This site on a Planctomycetota ATPase poses a problem of mixed chemistry. An exposed aromatic ring sits among charged and polar side chains on a helix, beside a largely hydrophobic strand. A binder must cover greasy surface without stranding polar groups that would otherwise be satisfied by water.

Target sequence: MSYYVVADEDTVLGFRYAGVGGEVVEGSEQAREVFQRVCDSGKYDIVILTEVVANSIRDAVNRVRFEVQEPIVVEVPDASGPTPGRADLLKLIREAVGLRL

Starting nanobody: QVQLQESGGGLVQTGGSLRLSCKASGRTDYILQLAWSRQAPGKQREFVASIDWSNGDTYYSGSVKGRFTVSRDNAKETVYLQMNDLKPEDSAVYYCAADLNFVKLYGRNPLIYWGRGTQVTVSS

Predicted starting complex, target first:
């Protein structure tokens, strides 16, 4: 299974501690470009977005989710930084993704 | 554990209207958004419209913009797709889908729940 995070810097850093690579984006224009490239690459099974990033490109996310259906797109809360709550979130994501597969 | 049941499909003439319903049941408190997709025989599934569960924001594909309206009845946990000015190319099986808050779901639920679909046929 290969994962990729497209989010703010703090979120990308938090997932890096869990061994998940990613790319920091700022604003909807960059988010759309990176998300499309990552999805088109075919390299990742699961793409993780923060809710803020996903909302800024909802049309693109909806195409992947409800039309193309690959990769699997997971949205996570916008909780700030790599806090204890972020660590719990990474654990929940890992478990849920493993159970789906 | 979310179940989705579509209704309201049928046969209609070009230029006519239909309203589809999607009733959600089960653990609906995890829904992020509910969407409509459609698929005609031999064609790829196409996103149609969606509505955000929390704030009511709506999104439409270019092919239906201005003709279709998605709305929600919070009391009935039902989402509607009002389809106006229907064309033969709108003929398809219409599916309701629920996009769930992944973080609230522990482990055993799919990320997206799909309904069984309802047929819409637009005659010339």
């Amino acid at each position: 299974m290969s994962y990729y995070v497209v989010a703010d810097e703090d979120t990308v850093l938090g997932f890096r501690y869990a061994g998940v690579g990613g790319e920091v984006v700022e604003g909807s224009e960059q988010a759309r470009e990176v998300f499309q490239r990552v999805c088109d690459s075919g390299k990742y099974d699961i793409v993780i977005l923060t809710e803020v990033v996903a909302n800024s490109i909802r049309d693109a996310v909806n195409r992947v989710r409800f039309e193309v259906q690959e990769p699997i797109v997971v949205e996570v809360p916008d909780a700030s930084g790599p806090t204890p709550g972020r660590a719990d979130l990474l654990k929940l994501i890992r478990e849920a993704v493993g159970l789906r597969l | 554990q979310v179940q989705l049941q579509e209704s309201g499909g049928g046969l209609v003439q070009t230029g006519g209207s239909l309203r589809l319903s999607c009733k959600a049941s089960g653990r609906t408190d995890y829904i992020l958004q509910l969407a409509w997709s459609r698929q005609a025989p031999g064609k790829q599934r196409e996103f149609v419209a969606s509505i955000d569960w929390s704030n009511g924001d709506t999104y439409y594909s270019g092919s239906v913009k201005g003709r279709f309206t998605v709305s929600r009845d919070n009391a009935k946990e039902t989402v509607y797709l009002q389809m106006n000015d229907l064309k033969p190319e709108d003929s398809a099986v219409y599916y309701c889908a629920a996009d769930l808050n992944f973080v609230k779901l522990y482990g055993r639920n799919p990320l997206i729940y799909w309904g069984r679909g309802t047929q819409v046929t637009v005659s010339s």

Residues are numbered sequentially along each chain, not by an antibody scheme. All structures and binding effects here are computed, and only experiments could confirm them. Each design edits the incumbent, the best binder so far.

## Design 1: Q33E

The binder's Gln33, in CDR1, hydrogen-bonds to target Asn62 and rests against Phe66. With Q33E, the binder is predicted to hold the target far more weakly than the incumbent does. No reliable pose emerges. Glutamate keeps the shape but cannot donate a hydrogen bond, and burying its charge beside a ring is probably costly.

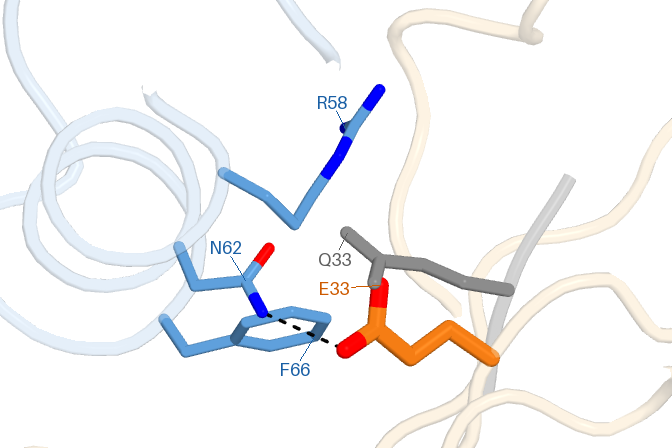
Q33E near target Arg58, Asn62 and Phe66, with the old side chain gray, the new one orange and target residues blue. Dashes in these pictures mark polar contacts in a single prediction; a bond that most other predictions lack is treated as absent in the text.

## Design 2: A97Y

The binder's Ala97, at the base of CDR3, also touches target Phe66. Introducing A97Y sharply lowers predicted affinity and leaves the pose uncertain. Tyrosine plausibly fills the space that the target's ring needs.

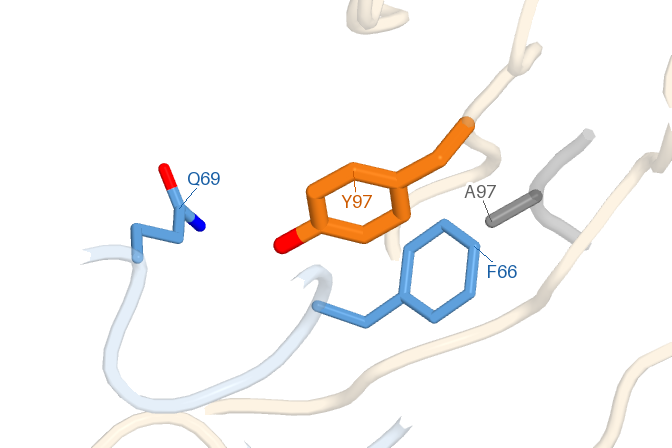
A97Y with target Phe66 and Gln69.

## Design 3: Q33E and L111I

Q33E again replaces the partner of target Asn62 and Phe66, while L111I alters a CDR3 leucine lying against target Arg100. The computed change in binding is a decrease. The binder cannot be placed with confidence, and the glutamate, harmful alone, is the likely cause.

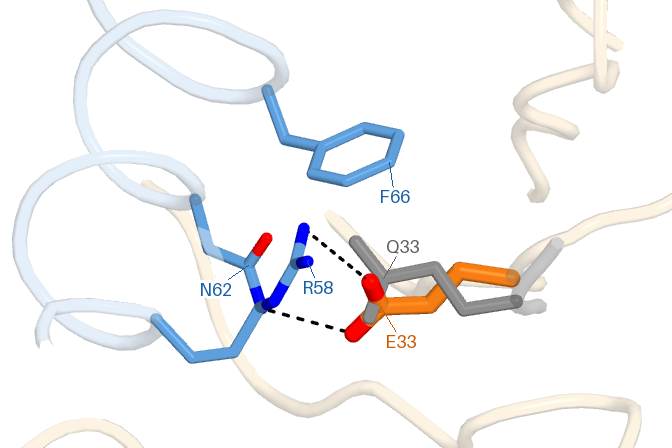
Q33E beside target Arg58, Asn62 and Phe66.

## Design 4: V103W

The binder's Val103, in CDR3, contacts target Pro77. Predicted affinity after V103W stands about level with the incumbent's, and the edit is not kept. Tryptophan hydrogen-bonds to the backbone of target Glu75 and reaches Val76, Pro77, Pro84, Leu89 and Leu92, while binder Arg108 meets target Leu99. These added contacts bring no evident benefit.

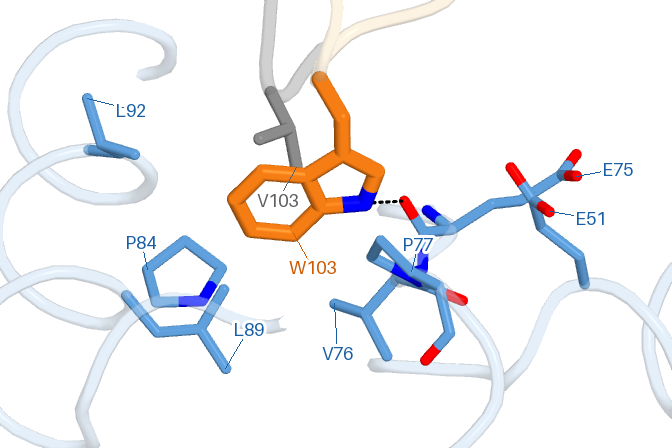
V103W among target Glu75, Val76, Pro77, Pro84, Leu89 and Leu92.

## Design 5: D99E and L111I

The binder's Asp99, in CDR3, forms a salt bridge with target Arg65 and touches Phe66, but lies near the like charge of Glu75. Binder Leu111 contacts target Arg100. The binder bearing D99E and L111I is expected to bind about as well as the incumbent, which stays.

Glu99 keeps the bridge and packing without the close approach to Glu75, while Ile111 only grazes Arg100. Binder Trp114 gains target Gln69, and binder Ile112 loses Arg65. Small gains and losses may cancel.

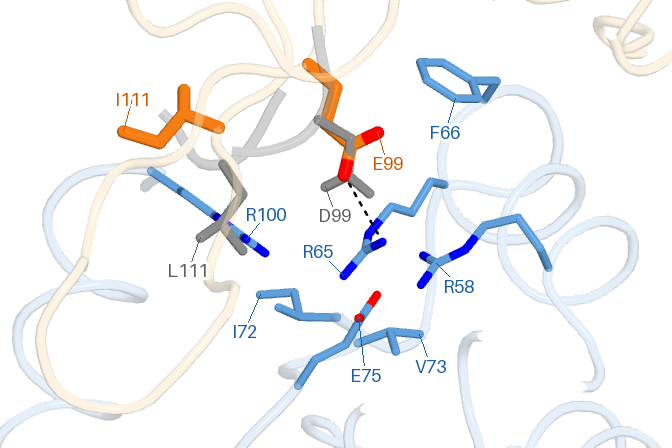
D99E and L111I with target Arg65, Phe66, Glu75 and Arg100.

## Design 6: A35L and L111V

The binder's Ala35, in CDR1, touches target Phe66, and its Leu111 touches Arg100. Introducing A35L and L111V greatly reduces modelled affinity, and no dependable pose results. Leucine may crowd Phe66, though the valine's share cannot be separated.

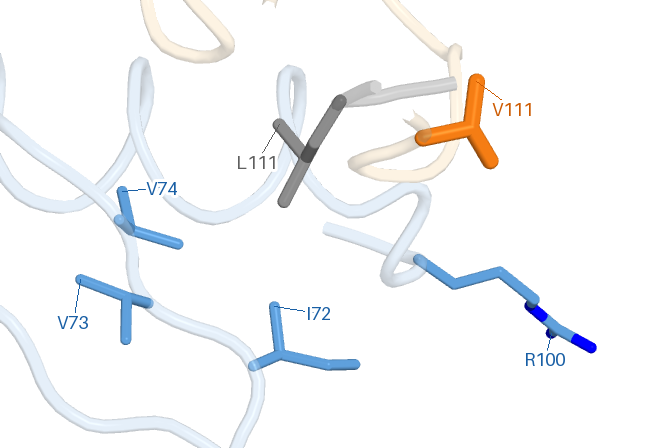
L111V near target Ile72, Val73, Val74 and Arg100.

## Design 7: Q33Y and F102I

Q33Y replaces the glutamine facing target Asn62 and Phe66. F102I shrinks a CDR3 ring that lies against target Val74, Ile93 and Ala96. The calculation gives weaker binding and an unresolved pose. Tyrosine may be too bulky to reproduce the glutamine's hydrogen bond, but either edit could contribute.

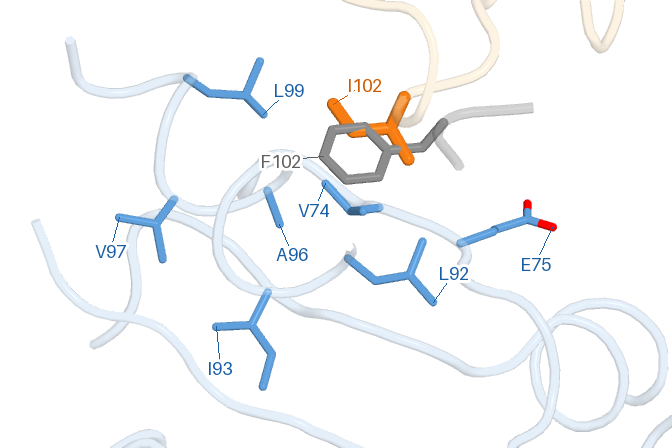
F102I near target Val74, Ile93 and Ala96.

## Design 8: G107N and I112Y

In the binder's CDR3, Gly107 brushes target Ala96 and Leu99, and Ile112 rests on Arg65 and Phe66. After G107N and I112Y, predicted affinity falls below the incumbent's. There is no trustworthy pose to inspect, so crowding near Phe66 and lost loop flexibility both remain possible.

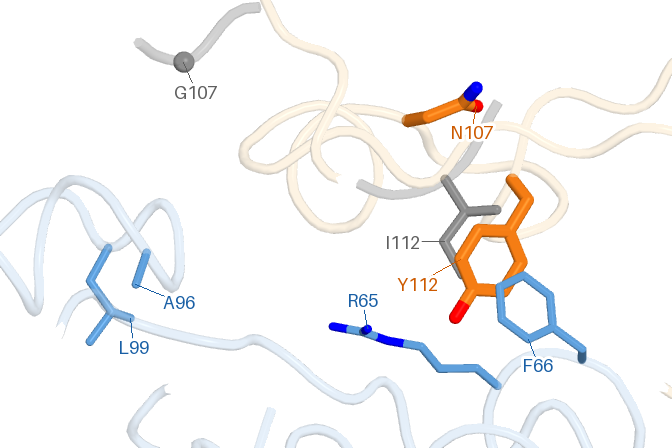
I112Y and G107N with target Arg65, Phe66, Ala96 and Leu99.

## Design 9: L111F and I112W

These edits put rings in place of binder Leu111, against target Arg100, and Ile112, against Arg65 and Phe66. The resulting binder is predicted to attach less well than the incumbent, with no settled pose. Both aromatic replacements at position 112 accompany losses, suggesting limited room, though neither is tested alone.

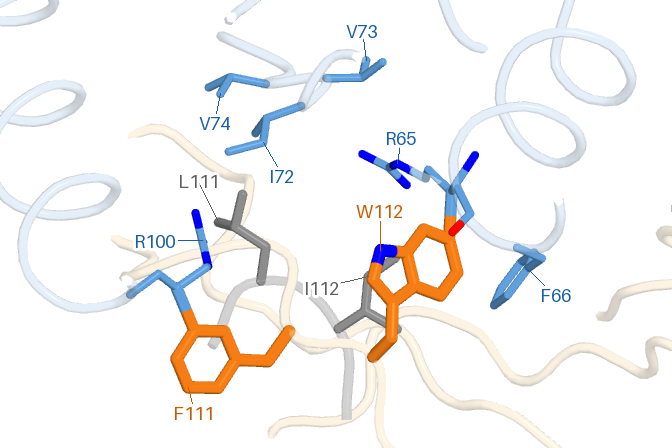
L111F and I112W with target Arg65, Phe66 and Arg100.

## Design 10: F102I and L111I

The binder's Phe102 covers target Val74, Ile93 and Ala96, and its Leu111 meets Arg100. Introducing F102I and L111I leaves computed affinity essentially unchanged, so the incumbent remains. Ile102 retains Ile93 and Ala96, while Ile111 moves to target Ala96 and Val97. The ring appears dispensable, which points toward Q33Y as the trouble in design 7.

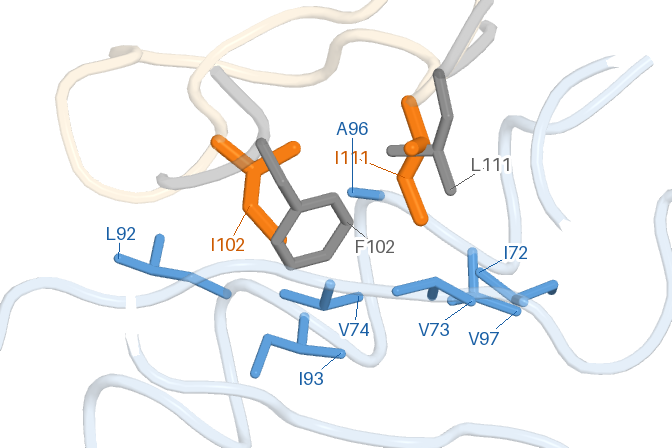
F102I and L111I near target Val74, Ile93, Ala96 and Val97.

## Design 11: S50T and A97Y

The binder's Ser50, in CDR2, hydrogen-bonds to target Asn62, and its Ala97 touches Phe66. For S50T with A97Y, the predicted change in binding is a large decrease, without a credible pose. A97Y does comparable damage alone, so little can be learned about threonine.

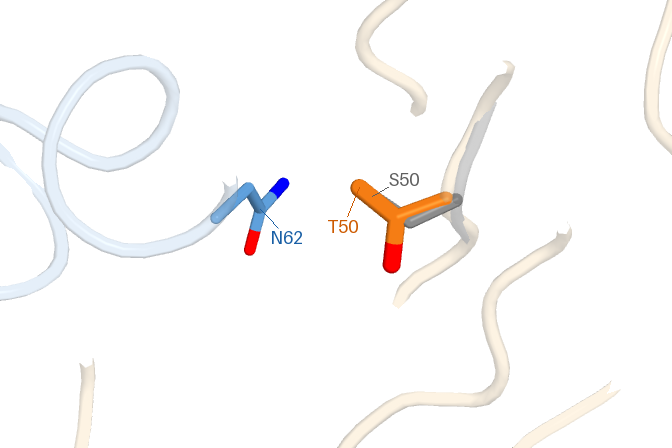
S50T near target Asn62, with the variant laid onto the earlier design's pose.

## Design 12: D52M

The binder's Asp52, in CDR2, has no consistent contact with the target. Predicted affinity after D52M stands above the incumbent's, and this design takes its place. Methionine lies against target Arg58. Although an acid might seem the natural neighbour for arginine, a flexible nonpolar chain can cover its hydrocarbon stem and probably sheds water more cheaply.

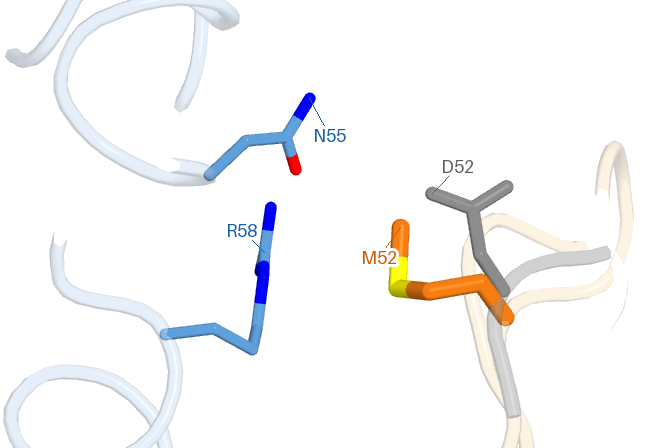
D52M with target Asn55 and Arg58.

## Design 13: L32Y and L111I

In the new incumbent, CDR1's Leu32 only skims target Arg58 and Glu75, and binder Leu111 skims Ile72, Val74 and Ala96. The binder bearing L32Y and L111I is predicted to bind more tightly, and both edits carry forward.

Tyr32 lies against Glu75 and hydrogen-bonds to it, while Ile111 makes only faint contact with Ile72. A hydroxyl donor suits an acidic partner, making tyrosine the likelier contributor, though it is not isolated.

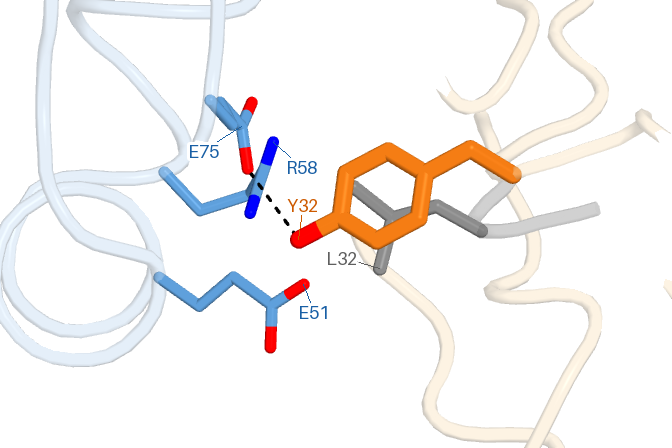
L32Y with target Glu51, Arg58 and Glu75.

## Design 14: Y32H and Q33L

The binder's Tyr32 hydrogen-bonds to target Glu75, and its Gln33 engages Asn62 and Phe66. Introducing Y32H and Q33L decreases expected affinity. The shorter histidine scarcely reaches target Arg65 and Glu75, and leucine keeps Phe66 but has no polar group for Asn62. Either lost hydrogen bond could account for the decline.

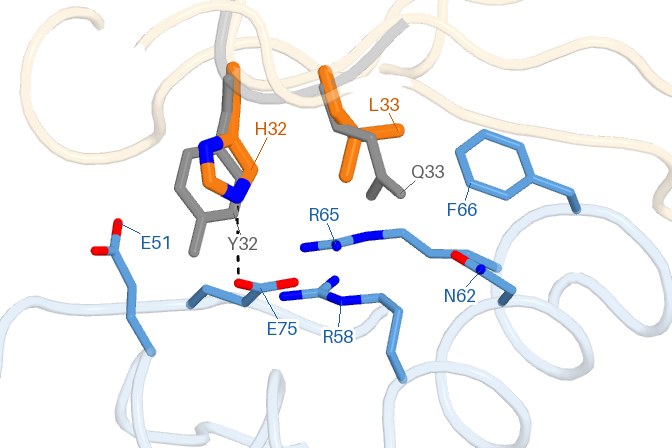
Q33L and Y32H with target Asn62, Arg65, Phe66 and Glu75.

## Design 15: F102V and G107S

The binder's Phe102 now rests on target Val74 and Ala96, while its Gly107 has no lasting contact. With F102V and G107S, computed binding increases, and the design becomes the incumbent. Neither new residue holds a contact, the pose shifts, and binder Ile112 loses target Arg65. The contacts do not explain the gain, although CDR3 may adopt a more favorable shape.

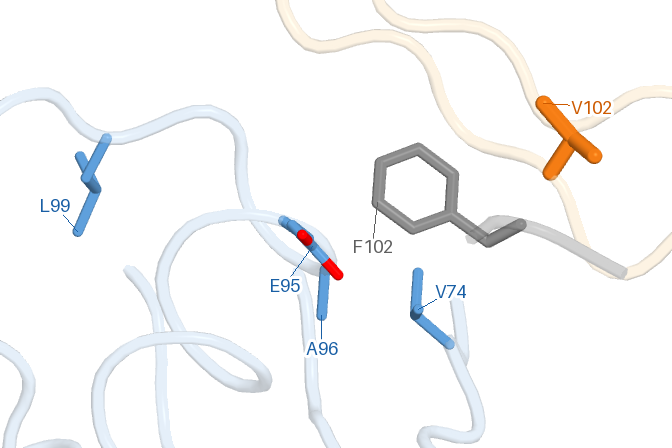
F102V near target Val74, Glu95, Ala96 and Leu99.

## Design 16: N101P and V103P

In this pose, binder Asn101 hydrogen-bonds to target Arg65 and the backbone of Glu75, and binder Val103 covers Ile72 and Val74. After N101P and V103P, predicted affinity lies far below the incumbent's.

Neither proline keeps a stable contact, and the pose moves again. Binder Ser37 bonds to the Phe66 backbone and Ile112 regains Arg65, but binder Phe47 loses its packing with target Glu67. Prolines lack a hydrogen-bond donor and restrict the backbone, so they probably pull this loop out of register.

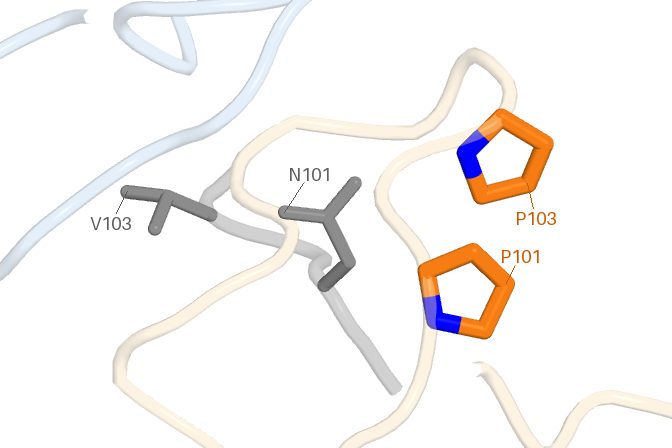
V103P and N101P, with the old binder laid onto the new pose and no target residue close enough to draw.

## What the target wants

Design 15 is the best overall, carrying L32Y, D52M, F102V, G107S and L111I. Its predicted binding is far better than the starting nanobody's, with moderate confidence in the interface.

Final nanobody: QVQLQESGGGLVQTGGSLRLSCKASGRTDYIYQLAWSRQAPGKQREFVASIMWSNGDTYYSGSVKGRFTVSRDNAKETVYLQMNDLKPEDSAVYYCAADLNVVKLYSRNPIIYWGRGTQVTVSS

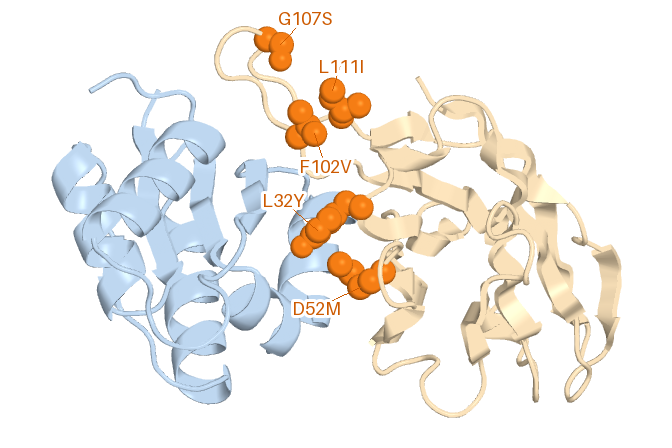
The final complex, with the target pale blue, the binder pale orange and side chains that differ from the start as orange spheres.

The predictions favor a close-fitting pocket for target Phe66, lined by binder Gln33, Ala35, Ala97, Asp99, Ile112 and Trp114. Keep position 97 small, and probably 35, with an aliphatic residue at 112.

Around that pocket, the models favor matched polar partners. Target Asn62 takes hydrogen bonds from binder Gln33 and Ser50, and Glu67 from the backbone of binder Phe47. Target Arg65 pairs with an acid at binder position 99 and with Asn101, while Glu75 engages binder Tyr32 and Asn101.

Nonpolar packing completes the modelled interface, with binder Val103 and Pro110 on the target's Ile72 strand, Leu105 on target Val97 and Tyr59 on Arg58. Methionine is favored over aspartate at binder position 52, although its Arg58 contact is not evident in the final pose, and position 102 needs no ring. The predictions argue against replacing binder Gln33, adding bulk around target Phe66, or placing prolines together at binder positions 101 and 103.